A binder for this Bacillus DUF192 domain-containing protein faces a surface of mixed chemistry. The site is made mostly of short strands and loops, where nonpolar side chains lie among polar and charged ones. Covering such a surface displaces water, so the polar groups that become buried need new partners.

Target sequence: MKLLNTANGIVVAERITNAHSFFSRLKGLMFTRAFPAGSALHIQPCRSIHTFFMNYAIDVVFVDSHFEVVAVLENMQPKRVSKVYSEAASAIELPAGTIERTGINPGMILTRIRRGGNDL

Starting nanobody: QVQLVESGGGLVQAGDSLRLACAASGITLSNLAVGWFRQAPGKEREYIARISMVSGSTYYADSVKGRYTISRDNAKNTAYLQMNSLKPEDTANYYCAADSDGYYSRREQYLDYWGQGTQVTVSS

Folding the sequences together gives this model.
């Protein structure tokens, strides 16, 4: 699955992976030296993110149940906790700088599409 | 001891331009976002614009898109709102706001710091 910004047609991530629990996220990112390029981690349900055990900054996008962007956190540093976004259904963690590169802003709609598909 | 101070408001004629400034002290804006809101008499506060002080990316509400431009100057710890082609309906008290943790949301309940406001009055 790819992640697409429908507002401008830009591919946000070449591979988006789901995590259903806090432990799945911890296993996936907690002990890595860097967020894998072209990847995204979708955490559902989620209304708040922390970076307590991370050693690098990330970008975070909170979305509602329609994948409309509720909030964006650019360059979220290690050892931080976000506010609780009551409108969010889930969070998407991305390599730092992805929000700037892809133009993600609140109110935009993101979508997931099949890899190798011709959808924009 | 965090302060946001708006300046640049005043009385102008329809069609005029104004530039508002939001200067911060006690906090460094360069890792944050700055939002602009306005409140006309008898109306609810309206979110009108935002800039990421990190990347410079912007958002504008439809009511002001094409007429207002938000910008930043991290060296001066200041965000600006350029308002062009002003109309009497733009008459409002204008506020800037910032989030202490760099959260970029349109909802005012997530914004920790607010200025006291600067009045813009546009006469016909």
């Amino acid at each position: 699955m790819k992640l697409l910004n429908t507002a401008n047609g830009i591919v946000v991530a070449e591979r988006i992976t789901n995590a259903h629990s806090f432990f799945s996220r911890l296993k996936g990112l907690m002990f890595t030296r860097a967020f894998p390029a072209g990847s995204a981690l979708h955490i559902q349900p989620c209304r708040s993110i922390h970076t307590f055990f991370m050693n690098y900054a990330i970008d975070v996008v909170f979305v509602d149940s329609h994948f409309e962007v509720v909030a964006v956190l650019e360059n979220m540093q290690p050892k931080r906790v976000s506010k609780v976004y009551s409108e969010a259904a889930s969070a998407i963690e991305l390599p730092a700088g992805t929000i700037e590169r892809t133009g993600i802003n609140p109110g935009m709609i993101l979508t997931r599409i099949r890899r190798g598909g011709n959808d924009l | 001891q965090v302060q946001l101070v708006e300046s640049g408001g005043g009385l102008v004629q329809a069609g005029d331009s104004l530039r508002l400034a939001c200067a911060a002290s006690g906090i460094t804006l360069s890792n944050l976002a700055v939002g602009w809101f306005r409140q006309a008499p008898g109306k609810e506060r309206e979110y009108i614009a935002r800039i990421s002080m990190v990347s410079g990316s912007t958002y504008y509400a439809d009511s002001v898109k094409g007429r207002y431009t938000i910008s930043r100057d991290n060296a001066k710890n200041t965000a600006y709102l350029q308002m062009n082609s002003l109309k009497p309906e733009d008459t409002a008290n204008y506020y800037c706001a910032a989030d202490s943790d760099g959260y970029y949301s349109r909802r005012e309940q997530y914004l920790d710091y607010w200025g006291q406001g600067t009045q813009v009055t546009v006469s016909s």

All structures and outcomes here come from computational modelling, and none has been tested by experiment. Residues are numbered sequentially along each chain, not by an antibody scheme, and mutations are always in the binder. The starting nanobody, which the model cannot place on the target with confidence, is the first lead.

## Mutant 1

Ser52→Tyr in CDR2 with Tyr104→Trp in CDR3 is predicted to be damaging. Both mutations add aromatic surface, but the binder has no reliable placement before or after, so there are no contacts to explain the decline. The starting design remains the current lead.

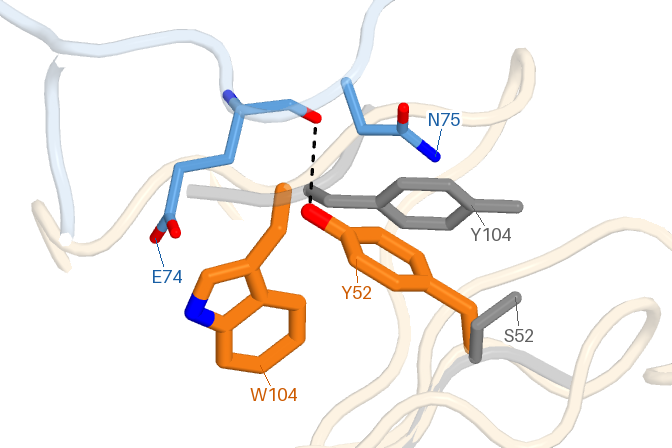
Tyr104→Trp and Ser52→Tyr with target Glu74 and Asn75, the old binder overlaid on the new pose; old side chains are gray, new ones orange and target residues blue. Throughout, dashed lines are the polar contacts of just the one model drawn; the text goes by what most predictions agree on, which may be fewer bonds.

## Mutant 2

Arg50→Asn in CDR2 and Ser100→Arg in CDR3 are together expected to enhance affinity greatly. A defined pose emerges, in which binder Asn50 hydrogen-bonds to target Asn105. A short, neutral amide is a natural partner for another amide, since each can donate and accept. Binder Arg100 has no consistent partner, although an indirect role cannot be excluded. Both mutations are carried forward.

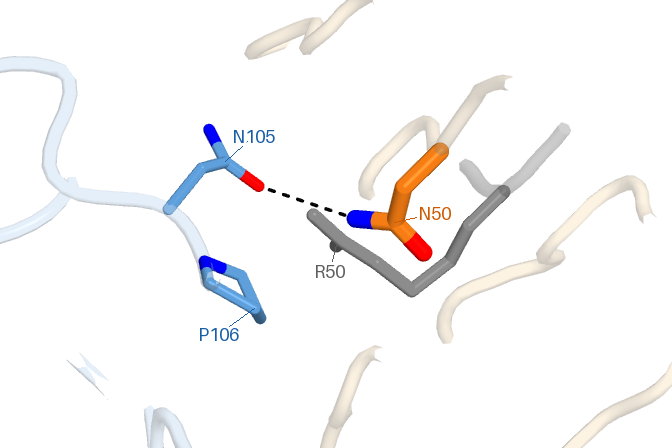
Arg50→Asn with target Asn105 and Pro106.

## Mutant 3

In CDR3, Tyr104→Phe with Arg106→Ser is predicted to be highly advantageous. Binder Phe104 keeps the tyrosine's backbone hydrogen bond to target Val72 and its packing on Pro106, but no longer packs on Val72 or Asn105. Binder position 106 gives up a salt bridge to target Glu68 and packing around Pro106, gaining a backbone-to-backbone bond with Val70.

Elsewhere, binder Tyr47 bonds to the target Pro106 backbone and binder Gln109 to target Glu87, while binder Arg107 loses its salt bridge to Glu87 and binder Tyr110 a bond to target Ser86. Closer pairing of CDR3 with the target strand may explain the gain. This becomes the current lead.

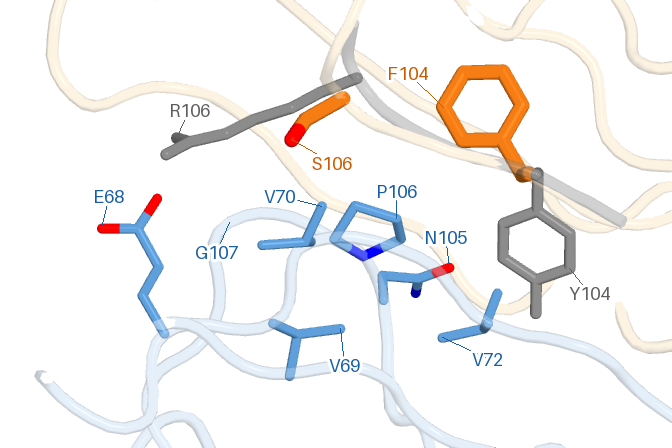
Tyr104→Phe and Arg106→Ser with target Glu68, Val70, Val72 and Pro106.

## Mutant 4

Combining Tyr59→Ser in CDR2 with Tyr110→Asp in CDR3 is expected to reduce affinity sharply. Binder Tyr59 covers target Asn105, Gly107 and Met108, whereas serine reaches only Asn105. Binder Asp110 retains contact with target Lys83 and Tyr85 but loses the tyrosine's hydrogen bonds to Glu87 and the Ser86 backbone. Removing both rings probably sacrifices too much packing, and the mutant is set aside.

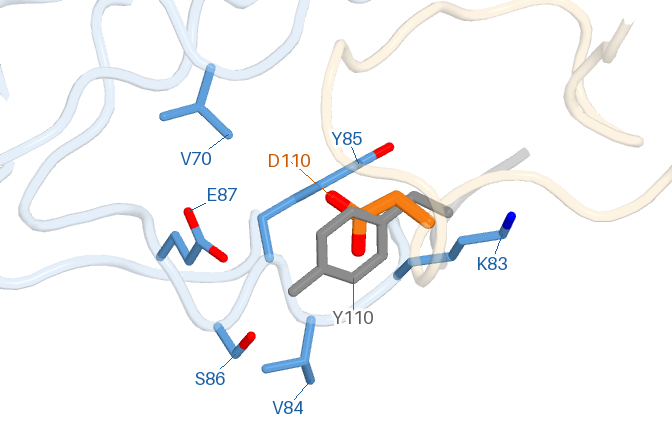
Tyr110→Asp with target Lys83, Tyr85, Ser86 and Glu87.

## Mutant 5

The CDR2 pair Ser52→Glu and Ser57→Asn is predicted to be very damaging. Binder Ser52 only grazes target Glu74, and glutamate puts a second negative charge close to it. Binder position 57 trades its hydrogen bond with target Asn105 for bonds to Glu74 and Glu100, and binder Asn50 also loses Asn105. Repulsion may be displacing the loop, despite new contacts from binder Tyr59. The current lead stands.

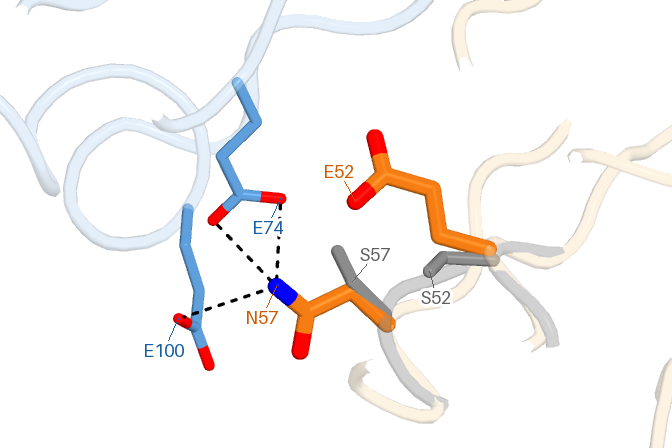
Ser57→Asn and Ser52→Glu with target Glu74 and Glu100, the old binder overlaid on the new pose.

## Mutant 6

With Ser55→Asp in CDR2 and Tyr110→Phe in CDR3, affinity is expected to fall steeply. The model no longer settles on a pose. In the current lead, binder Ser55 rests against target Glu100, an unwelcoming neighbor for aspartate. Phenylalanine lacks the hydroxyl that binder Tyr110 can offer around target Ser86 and Glu87. Either could be responsible, and neither is kept.

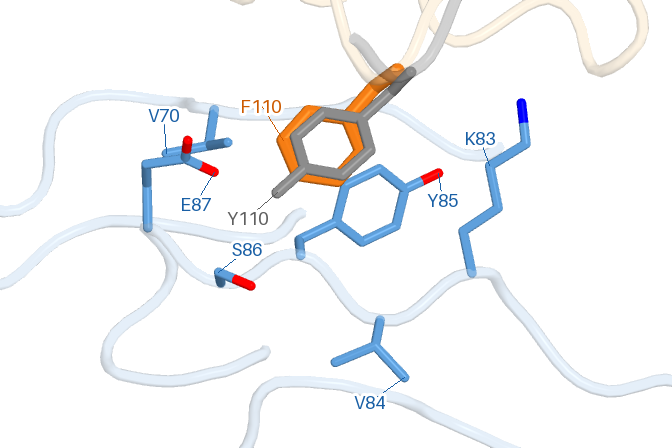
Tyr110→Phe with target Lys83, Tyr85, Ser86 and Glu87, the mutant overlaid on the lead's pose.

## Mutant 7

Arg107→Lys and Tyr110→Trp, both in CDR3, are expected to reduce affinity. Binder Arg107 lies against target Glu87, which the lysine scarcely reaches. Binder Trp110 spreads across target Lys83 through Glu87 and still hydrogen-bonds to Lys83 and Glu87, but loses the bond to the Ser86 backbone. The broader packing apparently does not make up for the polar contacts given away, so the lead is unchanged.

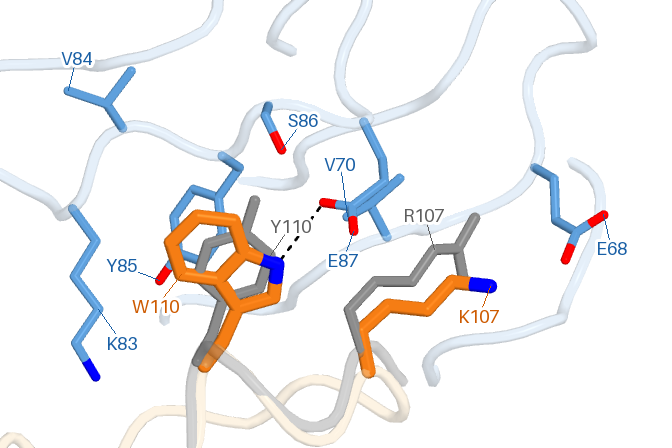
Tyr110→Trp and Arg107→Lys with target Glu68 and Lys83 through Glu87.

## Mutant 8

For Tyr103→His with Ser105→Lys in CDR3, the prediction is severely damaging. No dependable pose remains. In the current lead, binder Tyr103 packs on target Leu73, and binder Ser105 sits against target Ala71 while bonding to the Val70 backbone. Histidine offers leucine a smaller, more polar ring, and lysine may be too long to lie so close to the strand. Both mutations are dropped.

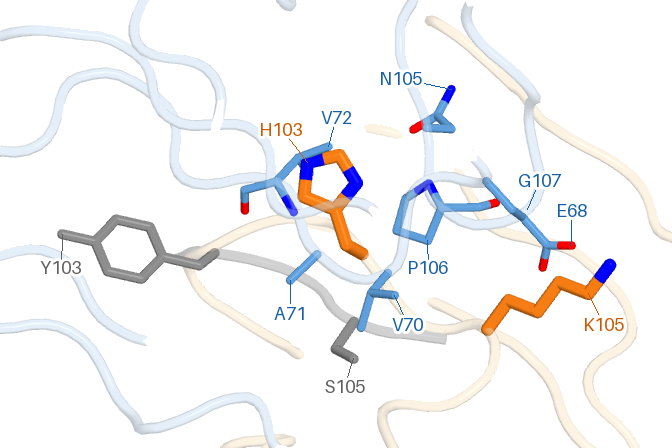
Ser105→Lys and Tyr103→His with target Val70, Ala71 and Val72, the mutant overlaid on the lead's pose.

## Mutant 9

Pairing Ser57→Asn in CDR2 with Ser106→Tyr in CDR3 is predicted to be damaging. Binder position 57 moves its hydrogen bond from target Asn105 to the Glu100 backbone. Binder Tyr106 bonds to target Glu68 and packs on Val70, Pro106 and Gly107, but the serine's backbone pairing with Val70 is gone, as is binder Tyr47's packing on target Pro106. With gains set against losses, the contacts give no clear explanation. The current lead stays.

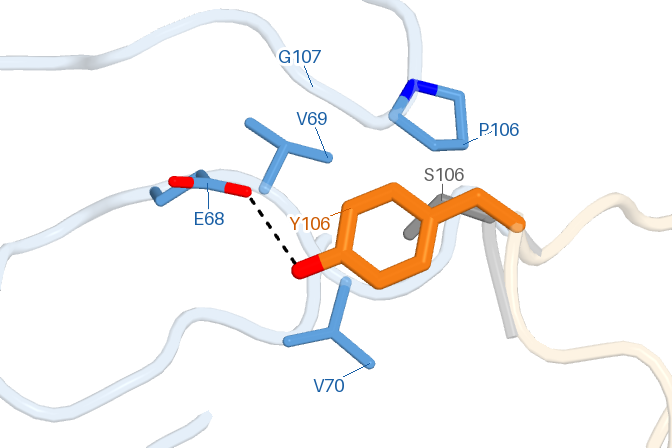
Ser106→Tyr with target Glu68, Val70, Pro106 and Gly107.

## Mutant 10

A large reduction in affinity is expected from Asn50→Arg in CDR2 with Ser106→Leu in CDR3. Binder Arg50 still bonds to target Asn105 and adds a salt bridge to Glu74. Binder Leu106 packs on target Pro106 but forfeits the backbone bond to Val70. Binder Tyr47 also loses target Pro106, and binder Ser57 loses target Asn105, suggesting that the larger side chains disturb their neighbors. Neither is adopted.

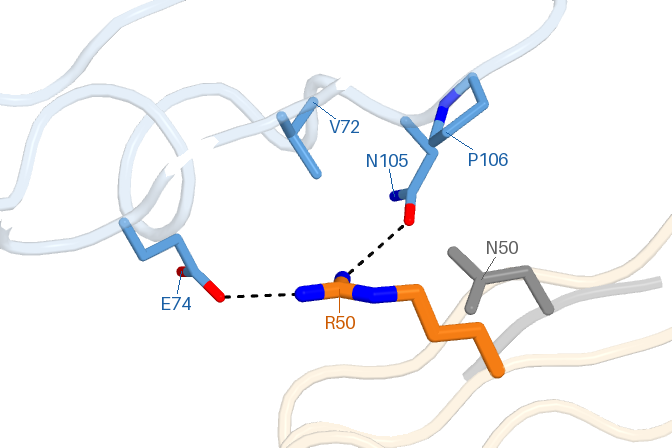
Asn50→Arg with target Val72, Glu74, Asn105 and Pro106.

## Mutant 11

Asn50→Arg in CDR2 and Phe104→Tyr in CDR3 restore two starting residues, and are expected to reduce affinity. Binder Tyr104 meets target Val72 and Pro106 just as phenylalanine does. Binder Arg50 again reaches target Glu74 and Asn105, and again binder Ser57 and Tyr47 lose their hydrogen bonds. This repetition suggests that arginine at position 50 costs more nearby than its salt bridge returns. The current lead is retained.

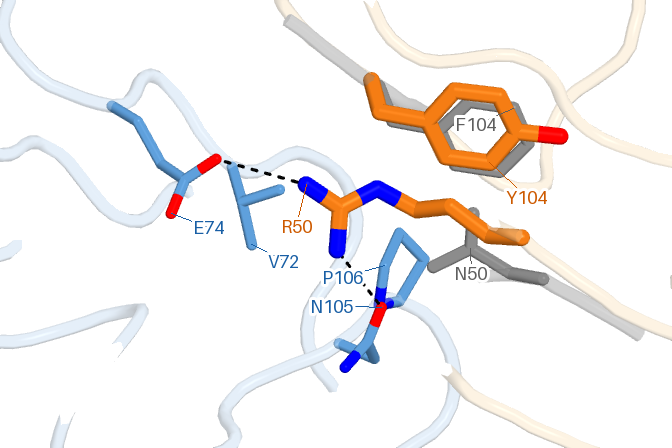
Phe104→Tyr and Asn50→Arg with target Val72, Glu74, Asn105 and Pro106.

## Mutant 12

Ser57→Asn in CDR2 with Ser106→Arg in CDR3 is predicted to be advantageous. Binder Asn57 bonds to the target Glu100 backbone in place of Asn105. Binder Arg106 exchanges the serine's bond to target Val70 for packing on Pro106 and a bond to its backbone. Binder Tyr47 loses that proline, but binder Arg107 regains its salt bridge to target Glu87 and binder Tyr110 its bond to target Ser86.

Mutant 9 differs only in having tyrosine at position 106, so arginine is the better fit in this setting, perhaps because it can both lie along the proline and donate to its carbonyl. Both mutations enter the current lead.

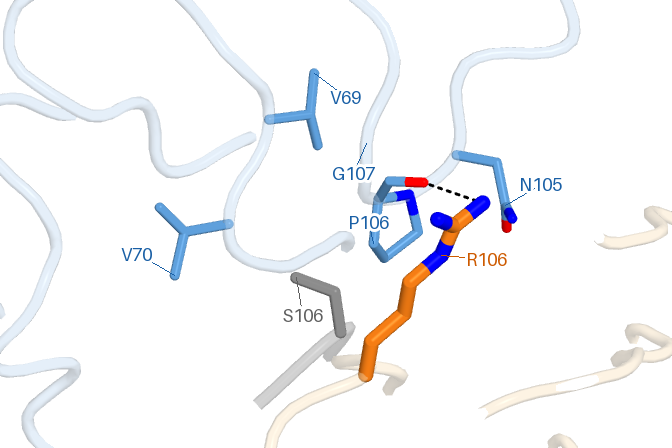
Ser106→Arg with target Val70, Asn105, Pro106 and Gly107.

## Mutant 13

Introducing Ser52→Arg in CDR2 and Phe104→Leu in CDR3 is expected to reduce affinity. Binder Ser52 now hydrogen-bonds to target Glu74, and arginine turns this into a salt bridge. Binder Leu104 preserves the backbone bond to target Val72 and packs on Val72 and Pro106. However, binder Ser55 and Asn57 lose target Glu100, and binder Tyr59 loses target Gly103. The long arginine may be pushing CDR2 away. The mutant is not carried forward.

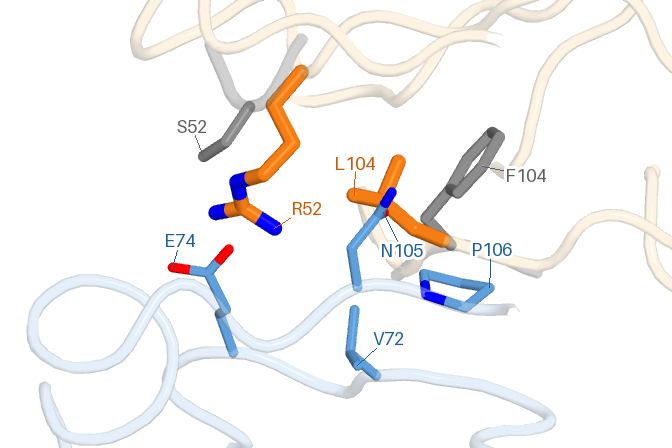
Phe104→Leu and Ser52→Arg with target Val72, Glu74, Asn105 and Pro106.

## Mutant 14

The CDR3 mutations Tyr103→Lys and Tyr110→Trp are predicted to be strongly damaging. The binder's position becomes uncertain. In the current lead, binder Tyr103 covers target Leu73 and Met76, a nonpolar patch ill suited to a charge, while binder Tyr110 bonds to target Ser86 and Glu87. Trp110 still allowed a pose in mutant 7, which casts suspicion on the lysine, though the backgrounds differ. The lead does not change.

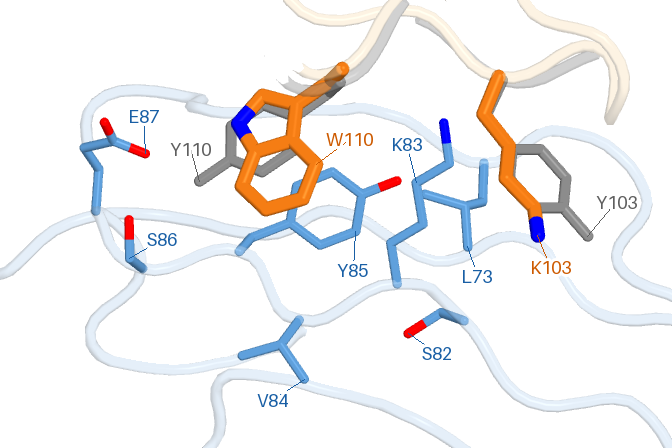
Tyr110→Trp and Tyr103→Lys with target Leu73 and Ser82 through Glu87.

## Mutant 15

Affinity is expected to drop heavily with Tyr59→Asp in CDR2 and Ser105→Arg in CDR3. Again the model finds no convincing arrangement. Aspartate removes the ring that covers target Gly103, Asn105 and Met108. Arginine, like lysine earlier, probably crowds the spot where binder Ser105 meets target Val70 and Ala71. Both are discarded.

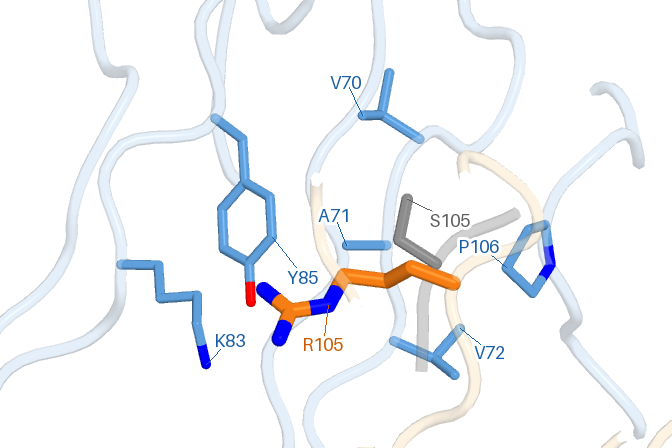
Ser105→Arg with target Val70, Ala71 and Val72, the mutant overlaid on the lead's pose.

## Mutant 16

Tyr103→Trp with Ser105→Tyr, both in CDR3, is predicted to be very damaging. No trustworthy pose survives to show whether tryptophan can take over the packing on target Leu73 and Met76. Binder Ser105's place against target Val70 and Ala71 has now been offered a neutral ring as well as positive charges, with the same result. Size is a plausible common cause, although each mutation had a companion. The current lead holds.

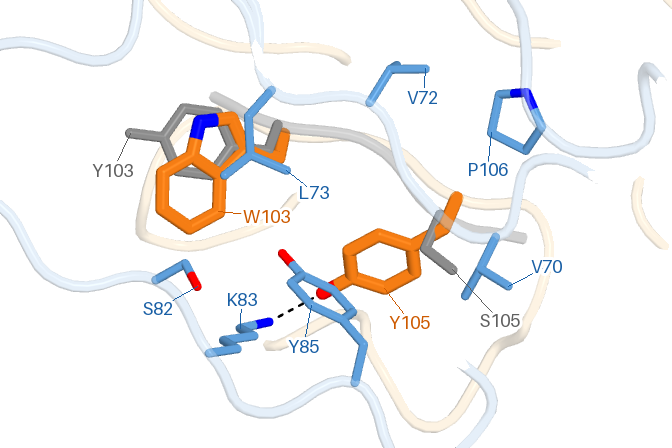
Tyr103→Trp and Ser105→Tyr with target Val70, Val72, Leu73 and Tyr85.

## Mutant 17

Making Arg100→Leu and Arg106→Gly in CDR3 is expected to reduce affinity substantially. Leucine relieves the proximity of binder Arg100 to the like-charged target Lys83, but finds no lasting partner. Glycine loses the arginine's hydrogen bond to target Pro106 and nearly all its packing. Binder Asn50, Ser55 and Asn57 also lose their usual contacts, so added CDR3 flexibility may unsettle the wider interface. Both arginines stay.

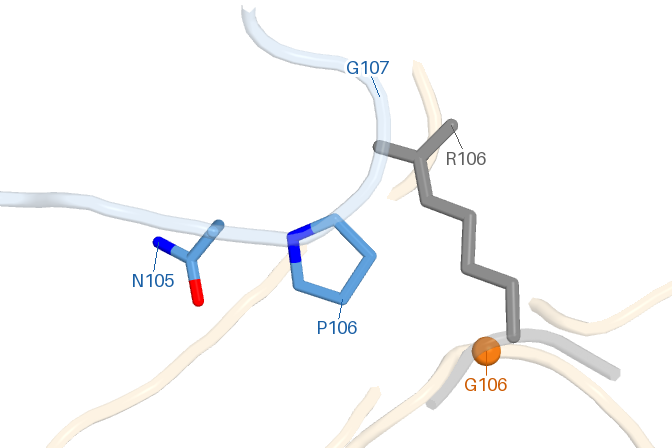
Arg106→Gly with target Asn105, Pro106 and Gly107.

## Mutant 18

In CDR2, Ser52→Lys with Tyr59→Pro is predicted to be highly damaging. Binder Lys52 replaces a hydrogen bond to target Glu74 with salt bridges to Glu74 and Glu100. Binder Pro59 touches only target Asn105, abandoning Gly103 and Met108, and may distort the backbone. Binder Asn50 loses target Asn105, and binder Ser55 and Asn57 lose target Glu100. The charge pairs do not appear to compensate, and the current lead is kept.

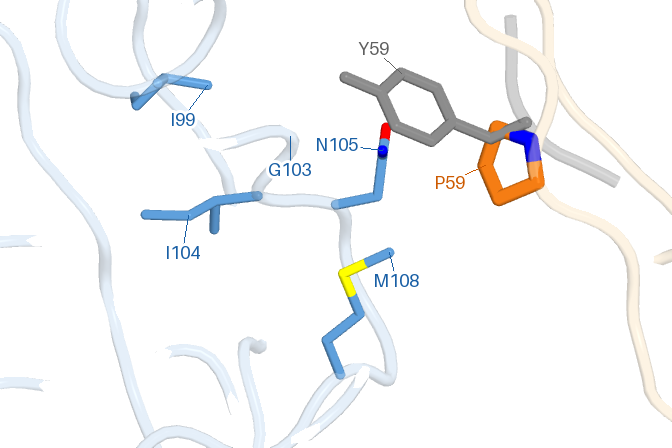
Tyr59→Pro with target Ile99, Gly103, Asn105 and Met108.

## What the target wants

The best design overall is mutant 12, which has a confident modelled interface and is predicted to be far better than the start. Its net mutations are Arg50→Asn, Ser57→Asn, Ser100→Arg and Tyr104→Phe.

Final nanobody: QVQLVESGGGLVQAGDSLRLACAASGITLSNLAVGWFRQAPGKEREYIANISMVSGNTYYADSVKGRYTISRDNAKNTAYLQMNSLKPEDTANYYCAADRDGYFSRREQYLDYWGQGTQVTVSS

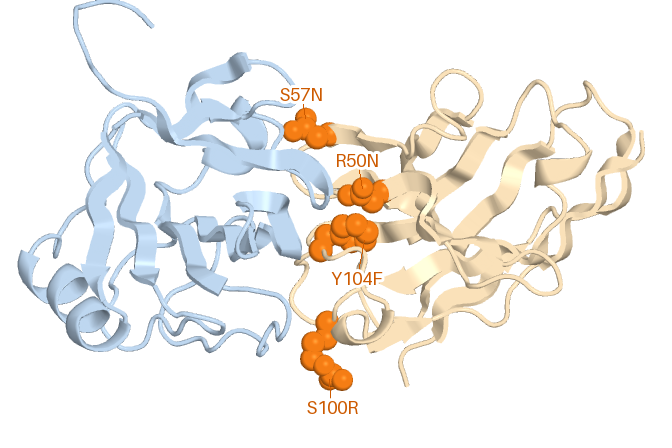
The final complex, with the target pale blue, the binder pale orange and side chains that differ from the start as orange spheres.

The predictions favor a CDR3 that lies along the target strand from Val70 to Leu73. Binder Tyr103 supplies a ring for target Leu73 and Met76, binder Phe104 pairs with the target Val72 backbone and covers Pro106, and a small binder Ser105 bonds to the target Val70 backbone. At binder position 106, arginine and serine each feature in an improved design.

For the target loop from Lys83 to Glu87, they favor binder Tyr110, which both packs and hydrogen-bonds. Binder Arg107 and Gln109 engage target Glu87, while binder Asp99 and Asp112 pair with target Lys83. In CDR2, they favor short, neutral polar residues: binder Asn50 for target Asn105, Ser52 for Glu74, and Ser55 and Asn57 for Glu100. Binder Tyr59 provides the ring over target Met108.

The predictions disfavor bulk at binder position 105, replacement of binder tyrosines 59, 103 and 110, and acids facing target Glu74 or Glu100. Long basic residues at binder positions 50 and 52 also fare poorly despite forming salt bridges. Because mutations came in pairs, these preferences for individual positions remain inferences.